Scientist: The target is a RES domain-containing protein from Reinekea. Everything here is predicted by computer, the structures and the effects on binding alike, and nothing has been measured.
Target sequence: MPPVADTHQPSWTHHRVVHSRFPPTNLFDTVDLDDQRLLAELEGETNDRLMNWSEWLPADEFHSGPGWGAVMAAFCHFRPGRFNTVHFGAYYAADSVECAISEWSYHQAIFWRDHRFTDLADATVRAYTGKVTVPLVDVRSDVSLHQDDYQASQERGELGYRAGEPGFLFTSTRHPKGECIALLKPSATTAVTQAGHYSVHWDGETFTQYARLSDYWDIPRR
Starting binder sequence: HKLPLQEVVKQIRIIQQEFVRQVVEVKEEKGGKLTREDLEPLVVSLHIQTDALAEKNGHKDFFNA

Structure prediction before any mutation:
């Protein structure tokens, strides 16, 4: 008899970063906190209005309303990842924004190297947070699914996609002690909340540093 | 004529710099207060211009997801 897959529902807040169109310099240090919040809200709303939502998902997985556009985008506009191929999308997130940036930076660097981009540059990412809503397939101890060659993990992801599995809990190979998720269905997460912007520095070959694009902090009044 | 990614990124930076200049200008014109109505056209324009540039040059997925 085949073994029943182990499952686990992580309790931690998951973090996802995506490439932002906002500039990495001269915006966030120029406007005040209220302006920053308004810009982040408008970025999300504008992306949602201009996004061409695809037929990649069954009707019962379509979600709309505040915080769902960023989730749905992962299933409609995607590149291959550890557990997905060109044929279906997945929502990737990590147990910290630091781990999410490490994972994003690794894959983005491959994309920029493949396009022979060698100039110094900074990129902006925007962050989202949410919670996992169901138990995931726990593959943290499966060494074969944590290789730099994604063939085995993509095959496992395709089997999970066809079987209707909600997603995978795995470890980050890019951030020590980090844990990651790959969700195969929008229903496996809550709607997500915007959690700020970060800059990531490209040295012409790899991403080397990141920084929070920070605000002033008010001194508390009494 | 499709530009290499290096040139596309330079052109995106120019669009982004103009966006910041417009935000500052509107903020100054409005006495230091910005509303949604002030900013929304600028954010929409940034989005459209950067997407059009990337798509024209074969990098439609530049800002993917």
């Amino acid at each position: 008899m085949p073994p029943v897959a182990d499952t686990h529902q992580p309790s931690w807040t998951h973090h996802r970063v995506v490439h932002s169109r906002f500039p990495p310099t001269n915006l966030f240090d120029t406007v005040d906190l209220d302006d920053q919040r308004l810009l982040a809200e408008l970025e999300g709303e504008t992306n949602d209005r201009l996004m061409n939502w695809s037929e990649w998902l069954p009707a019962d997985e379509f979600h709309s309303g505040p915080g769902w556009g960023a989730v749905m985008a992962a299933f409609c506009h995607f590149r291959p990842g550890r557990f997905n191929t060109v044929h279906f999308g997945a929502y990737y997130a990590a147990d910290s924004v630091e781990c999410a940036i490490s994972e994003w930076s690794y894959h983005q660097a491959i994309f920029w190297r493949d396009h022979r981009f060698t100039d110094l540059a900074d990129a902006t990412v925007r962050a989202y947070t949410g919670k996992v809503t169901v138990p995931l397939v726990d593959v943290r101890s499966d060494v074969s699914l944590h290789q730099d060659d994604y063939q085995a993990s993509q095959e496992r992801g395709e089997l999970g996609y066809r079987a209707g599995e909600p997603g995978f809990l795995f470890t980050s190979t890019r951030h020590p002690k980090g844990e990651c998720i790959a969700l195969l269905k929008p229903s496996a997460t809550t709607a997500v909340t915007q959690a700020g912007h970060y800059s990531v520095h490209w040295d012409g070959e790899t991403f080397t540093q990141y920084a929070r694009l920070s605000d002033y902090w008010d001194i508390p009044r009494r | 004529h499709k530009l290499p990614l290096q040139e596309v990124v330079k052109q995106i930076r120019i669009i982004q710099q103009e966006f910041v200049r417009q935000v500052v200008e509107v903020k100054e014109e409005k006495g230091g207060k910005l509303t949604r109505e002030d900013l929304e056209p600028l954010v929409v324009s940034l989005h459209i211009q950067t997407d059009a540039l990337a798509e024209k040059n074969g990098h439609k997925d530049f800002f993917n997801a």
What happens in the first trial, Phe63 to Val in the binder?

Colleague: It scores about level with the starting design, so the substitution is not carried forward. Phe63 sits in the loop near the binder's C-terminal end, where its aromatic ring lies against the target's His19, Ser20 and Arg21. Val is much smaller and keeps only a marginal touch on His19. That is a clear loss of local contact, yet the prediction hardly moves. Perhaps this edge of the interface contributes little, though the contacts alone do not settle it.

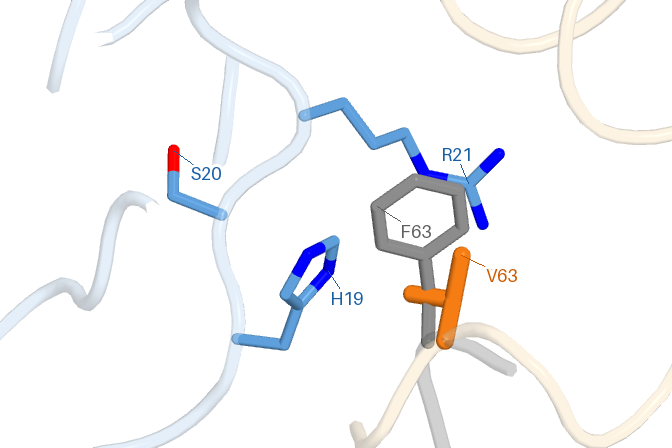
Close-up of Phe63 to Val, with the old side chain in gray, the new one in orange and the target's His19, Ser20 and Arg21 in blue. Here and below, any dashes link polar atoms that lie close in one sampled model; the discussion ignores those that don't recur across predictions.

Scientist: The next trial puts a charge in the first helix: Gln16 to Arg. How does it compare with the running best, still the starting design?

Colleague: It scores far below, and the starting design stays in place. Gln16 of the binder uses its side chain to hydrogen-bond to the backbone of the target's Arg21, and it also rests against Pro23. Arg keeps both of those interactions and adds contact with the Arg21 side chain. So the drop does not come from losing touch with the target. A likely reason is charge: the substitution sets a positive side chain beside the target's own positive Arg21.

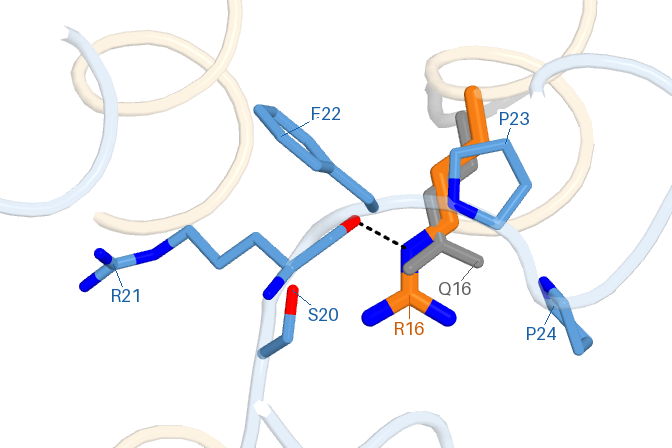
Close-up of Gln16 to Arg, with the target's Ser20, Arg21, Phe22, Pro23 and Pro24.

Scientist: Now the second helix, with His47 to Asp. Asp could pair with a positive residue. Does the prediction respond?

Colleague: It does, downward: this is a poorer predicted binder than the running best, and His47 stays. In the starting design, His47 lies against the target's Arg21 and Thr46. Asp47 forms a salt bridge with Arg21, as its charge would suggest, but the contact with Thr46 goes. The inference is that one salt bridge here does not make up for the packing a larger side chain provides.

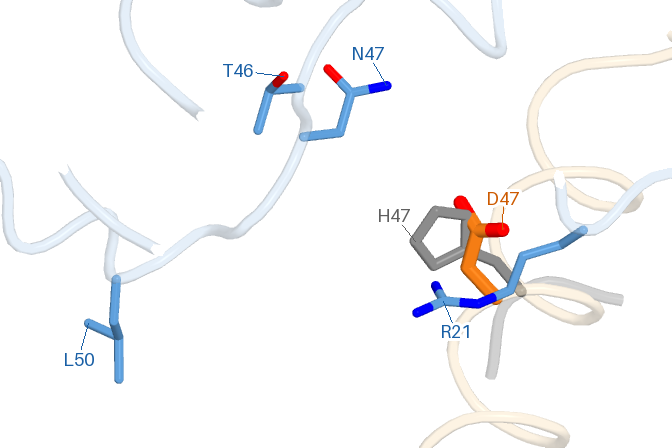
Close-up of His47 to Asp, with the target's Arg21, Thr46, Asn47 and Leu50.

Scientist: Back to position 16, this time with a neutral residue: Gln16 to Asn. It has the same amide group on a shorter side chain. What is the result?

Colleague: The Asn version scores below the running best, so Gln16 is kept. Asn still rests on the target's Pro23, but the hydrogen bond to the backbone of Arg21 is gone. Since the two residues share the same chemistry, length is the probable issue: Asn is one carbon shorter and seems unable to reach.

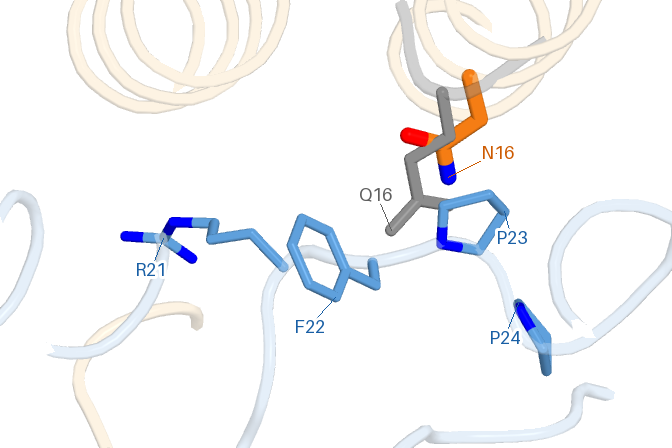
Close-up of Gln16 to Asn, with the target's Arg21, Phe22, Pro23 and Pro24.

Scientist: Next is Leu46 to Tyr, in the second helix. How does that fare?

Colleague: There is no real difference from the running best, and the starting design remains the reference. Leu46 of the binder packs against the target's Arg21 and Phe22. Tyr46 holds on to both and adds a hydrogen bond from its side chain to the backbone of Arg21. Even so, the prediction shows no gain. Neighboring His47 loses its contact with Arg21 in this model, which may offset the new bond.

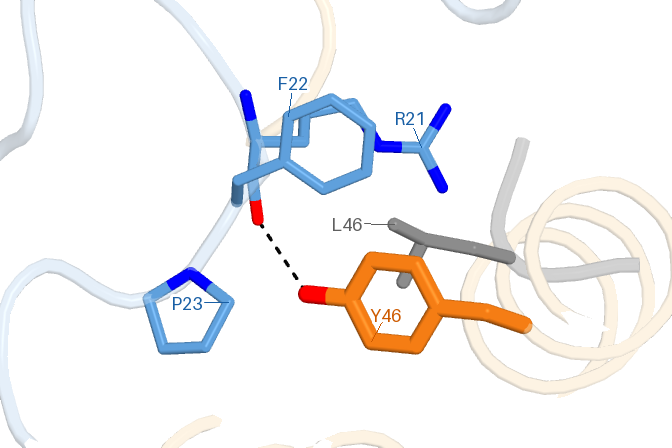
Close-up of Leu46 to Tyr, with the target's Arg21, Phe22 and Pro23.

Scientist: Then the first helix again: Phe19 to His. One ring replaces another. What does the prediction say?

Colleague: It ranks the His version as a poorer binder than the running best, and Phe19 stays. Phe19 of the binder packs on the target's Phe22, Pro23 and Leu27, a greasy patch. His19 makes only weak contact there, grazing Phe22, Leu27 and Leu39. His is smaller and more polar than Phe, so it is probably a worse match for such oily surroundings, ring or no ring.

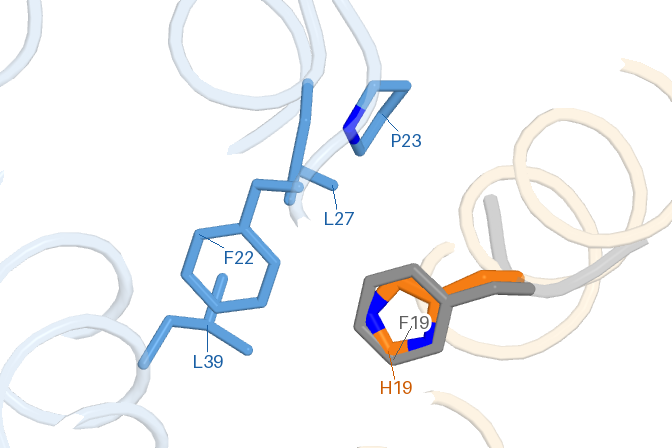
Close-up of Phe19 to His, with the target's Phe22, Pro23, Leu27 and Leu39.

Scientist: The following trial goes to the C-terminal loop and reverses a charge: Asp61 to Arg. Where does it land?

Colleague: Below the running best, so Asp61 is retained. In the starting design, Asp61 has little more than a glancing contact with the target's Arg79. Arg61 makes fuller contact with that residue, but now two positive charges sit close together. Their repulsion is the likely cost. More contact is not automatically better when the charges clash.

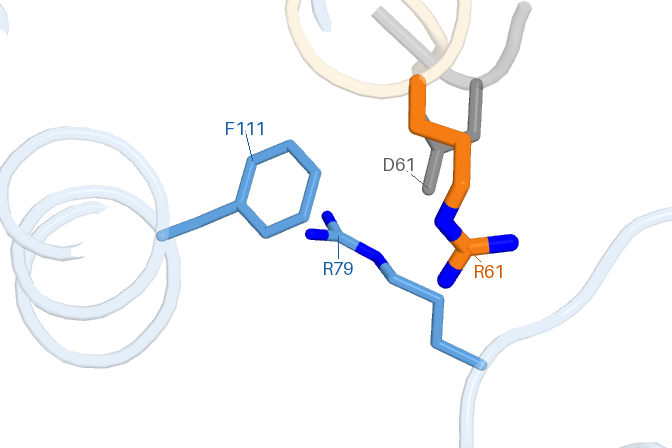
Close-up of Asp61 to Arg, with the target's Arg79 and Phe111.

Scientist: Position 46 comes up again, with Leu46 to Lys. Tyr made no difference there. Does Lys?

Colleague: Yes, it scores below the running best, and Leu46 is kept. Lys46 gives up the packing on the target's Arg21 and Phe22 and forms a salt bridge with Glu43 instead. Elsewhere in this model, the binder's Phe19 also loses its contacts with Phe22 and Leu27. It seems that a charged side chain cannot stand in for a greasy one beside Phe22, whereas Tyr, which kept that packing, held level.

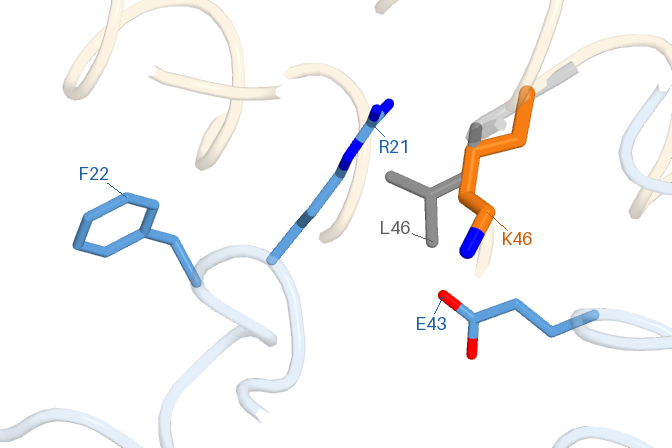
Close-up of Leu46 to Lys, with the target's Arg21, Phe22 and Glu43.

Scientist: And position 19 once more, as Phe19 to Asn?

Colleague: This is again a poorer predicted binder than the running best, and Phe19 remains. Asn19 has no steady contact with the target at all, so the packing on Phe22, Pro23 and Leu27 vanishes. Other binder residues pick up interactions, including a salt bridge between Lys10 and the target's Asp119, but the prediction still falls. As with His, a small polar side chain appears unsuited to this oily patch.

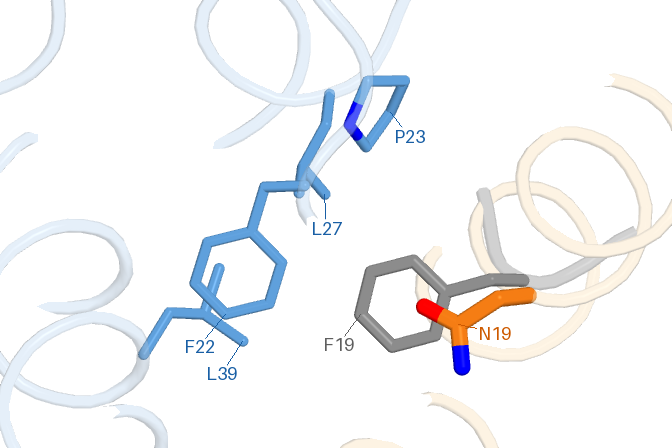
Close-up of Phe19 to Asn, with the target's Phe22, Pro23, Leu27 and Leu39.

Scientist: The next trial returns to position 47 with an aromatic residue: His47 to Phe. How does it compare?

Colleague: It scores above the running best and replaces it, so Phe47 is carried forward. His47 touched the target's Arg21 and Thr46. Phe47 keeps those and reaches Glu43, Asn47 and Leu50 as well. The bigger, greasier ring probably helps by covering more of this surface. Some contacts also improve at the far end of the first helix, where Leu5 now packs on Phe111 and Phe117, so the benefit may not be purely local.

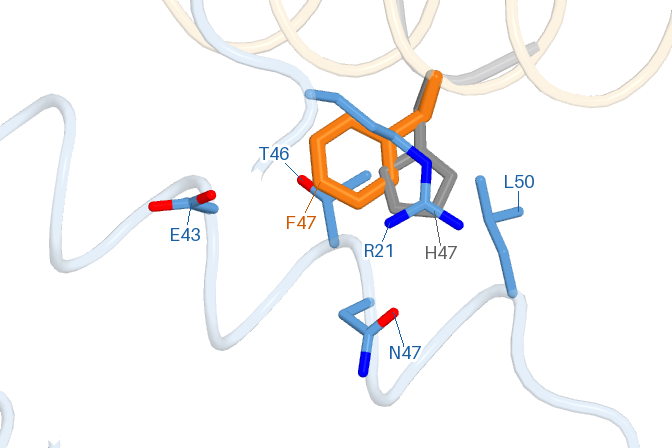
Close-up of His47 to Phe, with the target's Arg21, Glu43, Thr46, Asn47 and Leu50.

Scientist: With Phe47 in the running best, the same position is changed again: Phe47 to Asn. What follows?

Colleague: A large drop: it scores far below the running best, and Phe47 stays. Asn47 still touches the target's Arg21 and gains a hydrogen bond to Thr46, but the contacts with Glu43, Asn47 and Leu50 of the target are lost. The pattern resembles the Asp trial, in that a polar interaction apparently does not repay the lost packing.

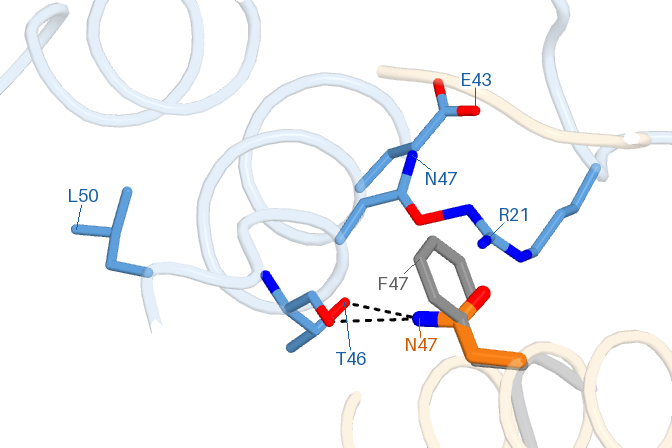
Close-up of Phe47 to Asn, with the target's Arg21, Glu43, Thr46, Asn47 and Leu50.

Scientist: Now Val20 to Met in the first helix, a swap of one greasy residue for a longer one. Where does it rank?

Colleague: Far below the running best, so Val20 is kept. The local contacts would not suggest that. Val20 packs on the target's Asn26 and Leu27, and Met20 keeps both while adding Pro23 and Thr30. Some contacts are lost at a distance, such as Leu5 on Phe117 and Phe62 on Phe111, but whether they account for the size of the fall is unclear.

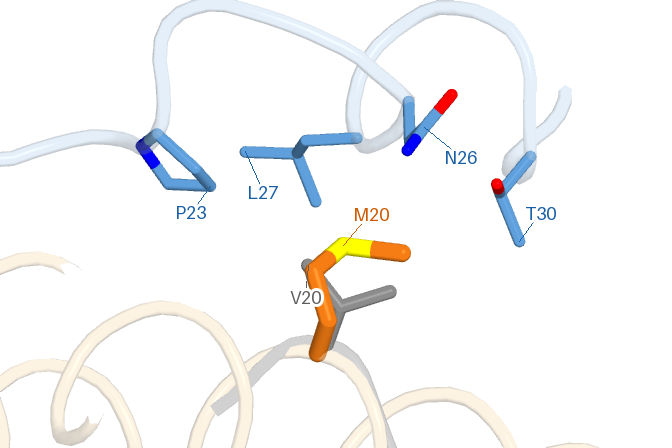
Close-up of Val20 to Met, with the target's Pro23, Asn26, Leu27 and Thr30.

Scientist: Gln16 to Asn is then tried a second time, now alongside Phe47. Does the new background change the answer?

Colleague: No, it is once more a poorer predicted binder than the running best, and Gln16 remains. The local change repeats too: Asn16 stays against the target's Pro23 but loses the hydrogen bond to the backbone of Arg21. Seeing the same result in two backgrounds strengthens the inference that the longer side chain matters here.

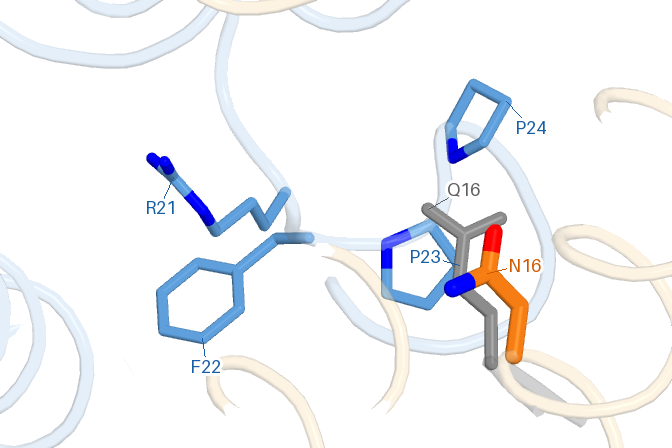
Close-up of Gln16 to Asn in the design carrying Phe47, with the target's Arg21, Phe22, Pro23 and Pro24.

Scientist: Next is Gln6 to Glu, near the start of the first helix. The two are almost the same size, so charge is the main difference. What does it do?

Colleague: It scores below the running best, and Gln6 is retained. Gln6 packs on the target's Phe117 and Asp119, and its side chain hydrogen-bonds to the backbone of Thr118 and Asp119. Glu6 keeps the packing but loses those hydrogen bonds, and its negative charge sits close to Asp119, which is also negative. Repulsion between them is a reasonable explanation.

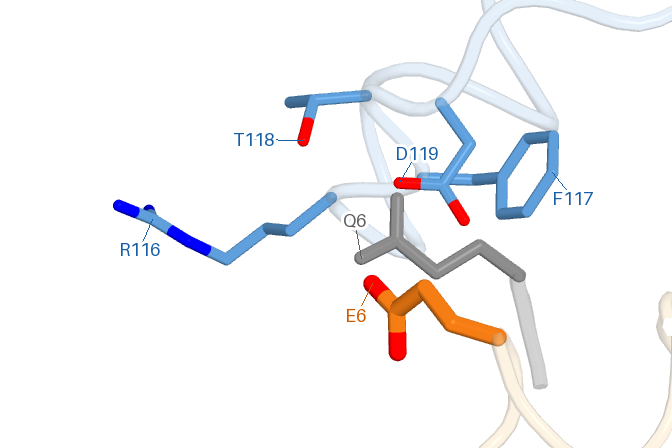
Close-up of Gln6 to Glu, with the target's Arg116, Phe117, Thr118 and Asp119.

Scientist: And Val8 to Thr, also in the first helix?

Colleague: It scores above the running best and takes its place, so Thr8 joins Phe47. The reason is not visible at the site, because neither Val8 nor Thr8 has a steady contact with the target. Elsewhere, the binder's Gln17 gains a hydrogen bond to Asn26 and Phe62 packs on Trp112, while Leu46 loses its contact with Arg21. These shifts accompany the gain but do not prove its cause.

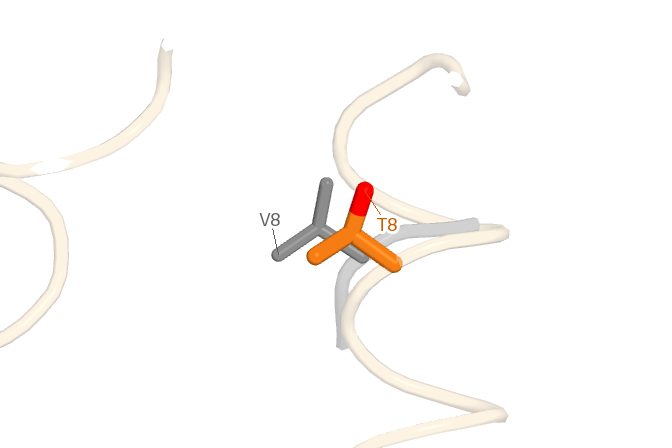
Close-up of Val8 to Thr, where no target residue is close enough to be drawn.

Scientist: Which design stands as the overall best, and how far is it from the start?

Colleague: The one from that last trial, carrying His47 to Phe and Val8 to Thr. It scores far above the starting design, and its predicted interface is a confident one.
Best design sequence: HKLPLQETVKQIRIIQQEFVRQVVEVKEEKGGKLTREDLEPLVVSLFIQTDALAEKNGHKDFFNA

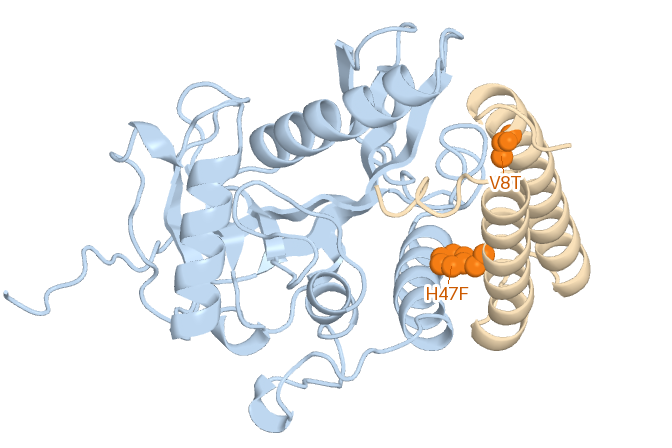
The whole final complex, with the target in pale blue, the binder in pale orange and the side chains that differ from the start as orange spheres.

Scientist: What, then, does this target want from a binder?

Colleague: The predictions favor a greasy core with well-matched polar contacts around it. At position 47, they favor a large aromatic side chain over the target's Arg21, Thr46 and Leu50; Asp and Asn both fall short, despite their polar bonds. Position 19 wants Phe against Phe22 and Leu27, not a small polar residue. Position 46 accepts Leu or Tyr beside Phe22, but not Lys. Val suits position 20, and Met is best avoided there, though the reason is unclear.

Around that core, Gln is favored at position 16, long enough to reach the backbone of Arg21 and free of the positive charge that Arg brings. Gln also suits position 6, where Glu would face Asp119. At position 61, a positive charge near Arg79 is to be avoided. Position 63 looks tolerant, at least of Val. Thr at position 8 is favored, but without a contact to explain it.

The final model also shows the binder's Lys27 paired with Asp32 and Asp35, Arg36 with Glu41 and Glu45, Glu40 with Arg49, and Asp51 with Arg21. None of these was varied, so their importance is untested even in prediction, but their charges do match the target's. The broader lesson is to judge a substitution by what it gives up as well as what it gains: here, a new salt bridge or hydrogen bond never makes up for lost greasy packing.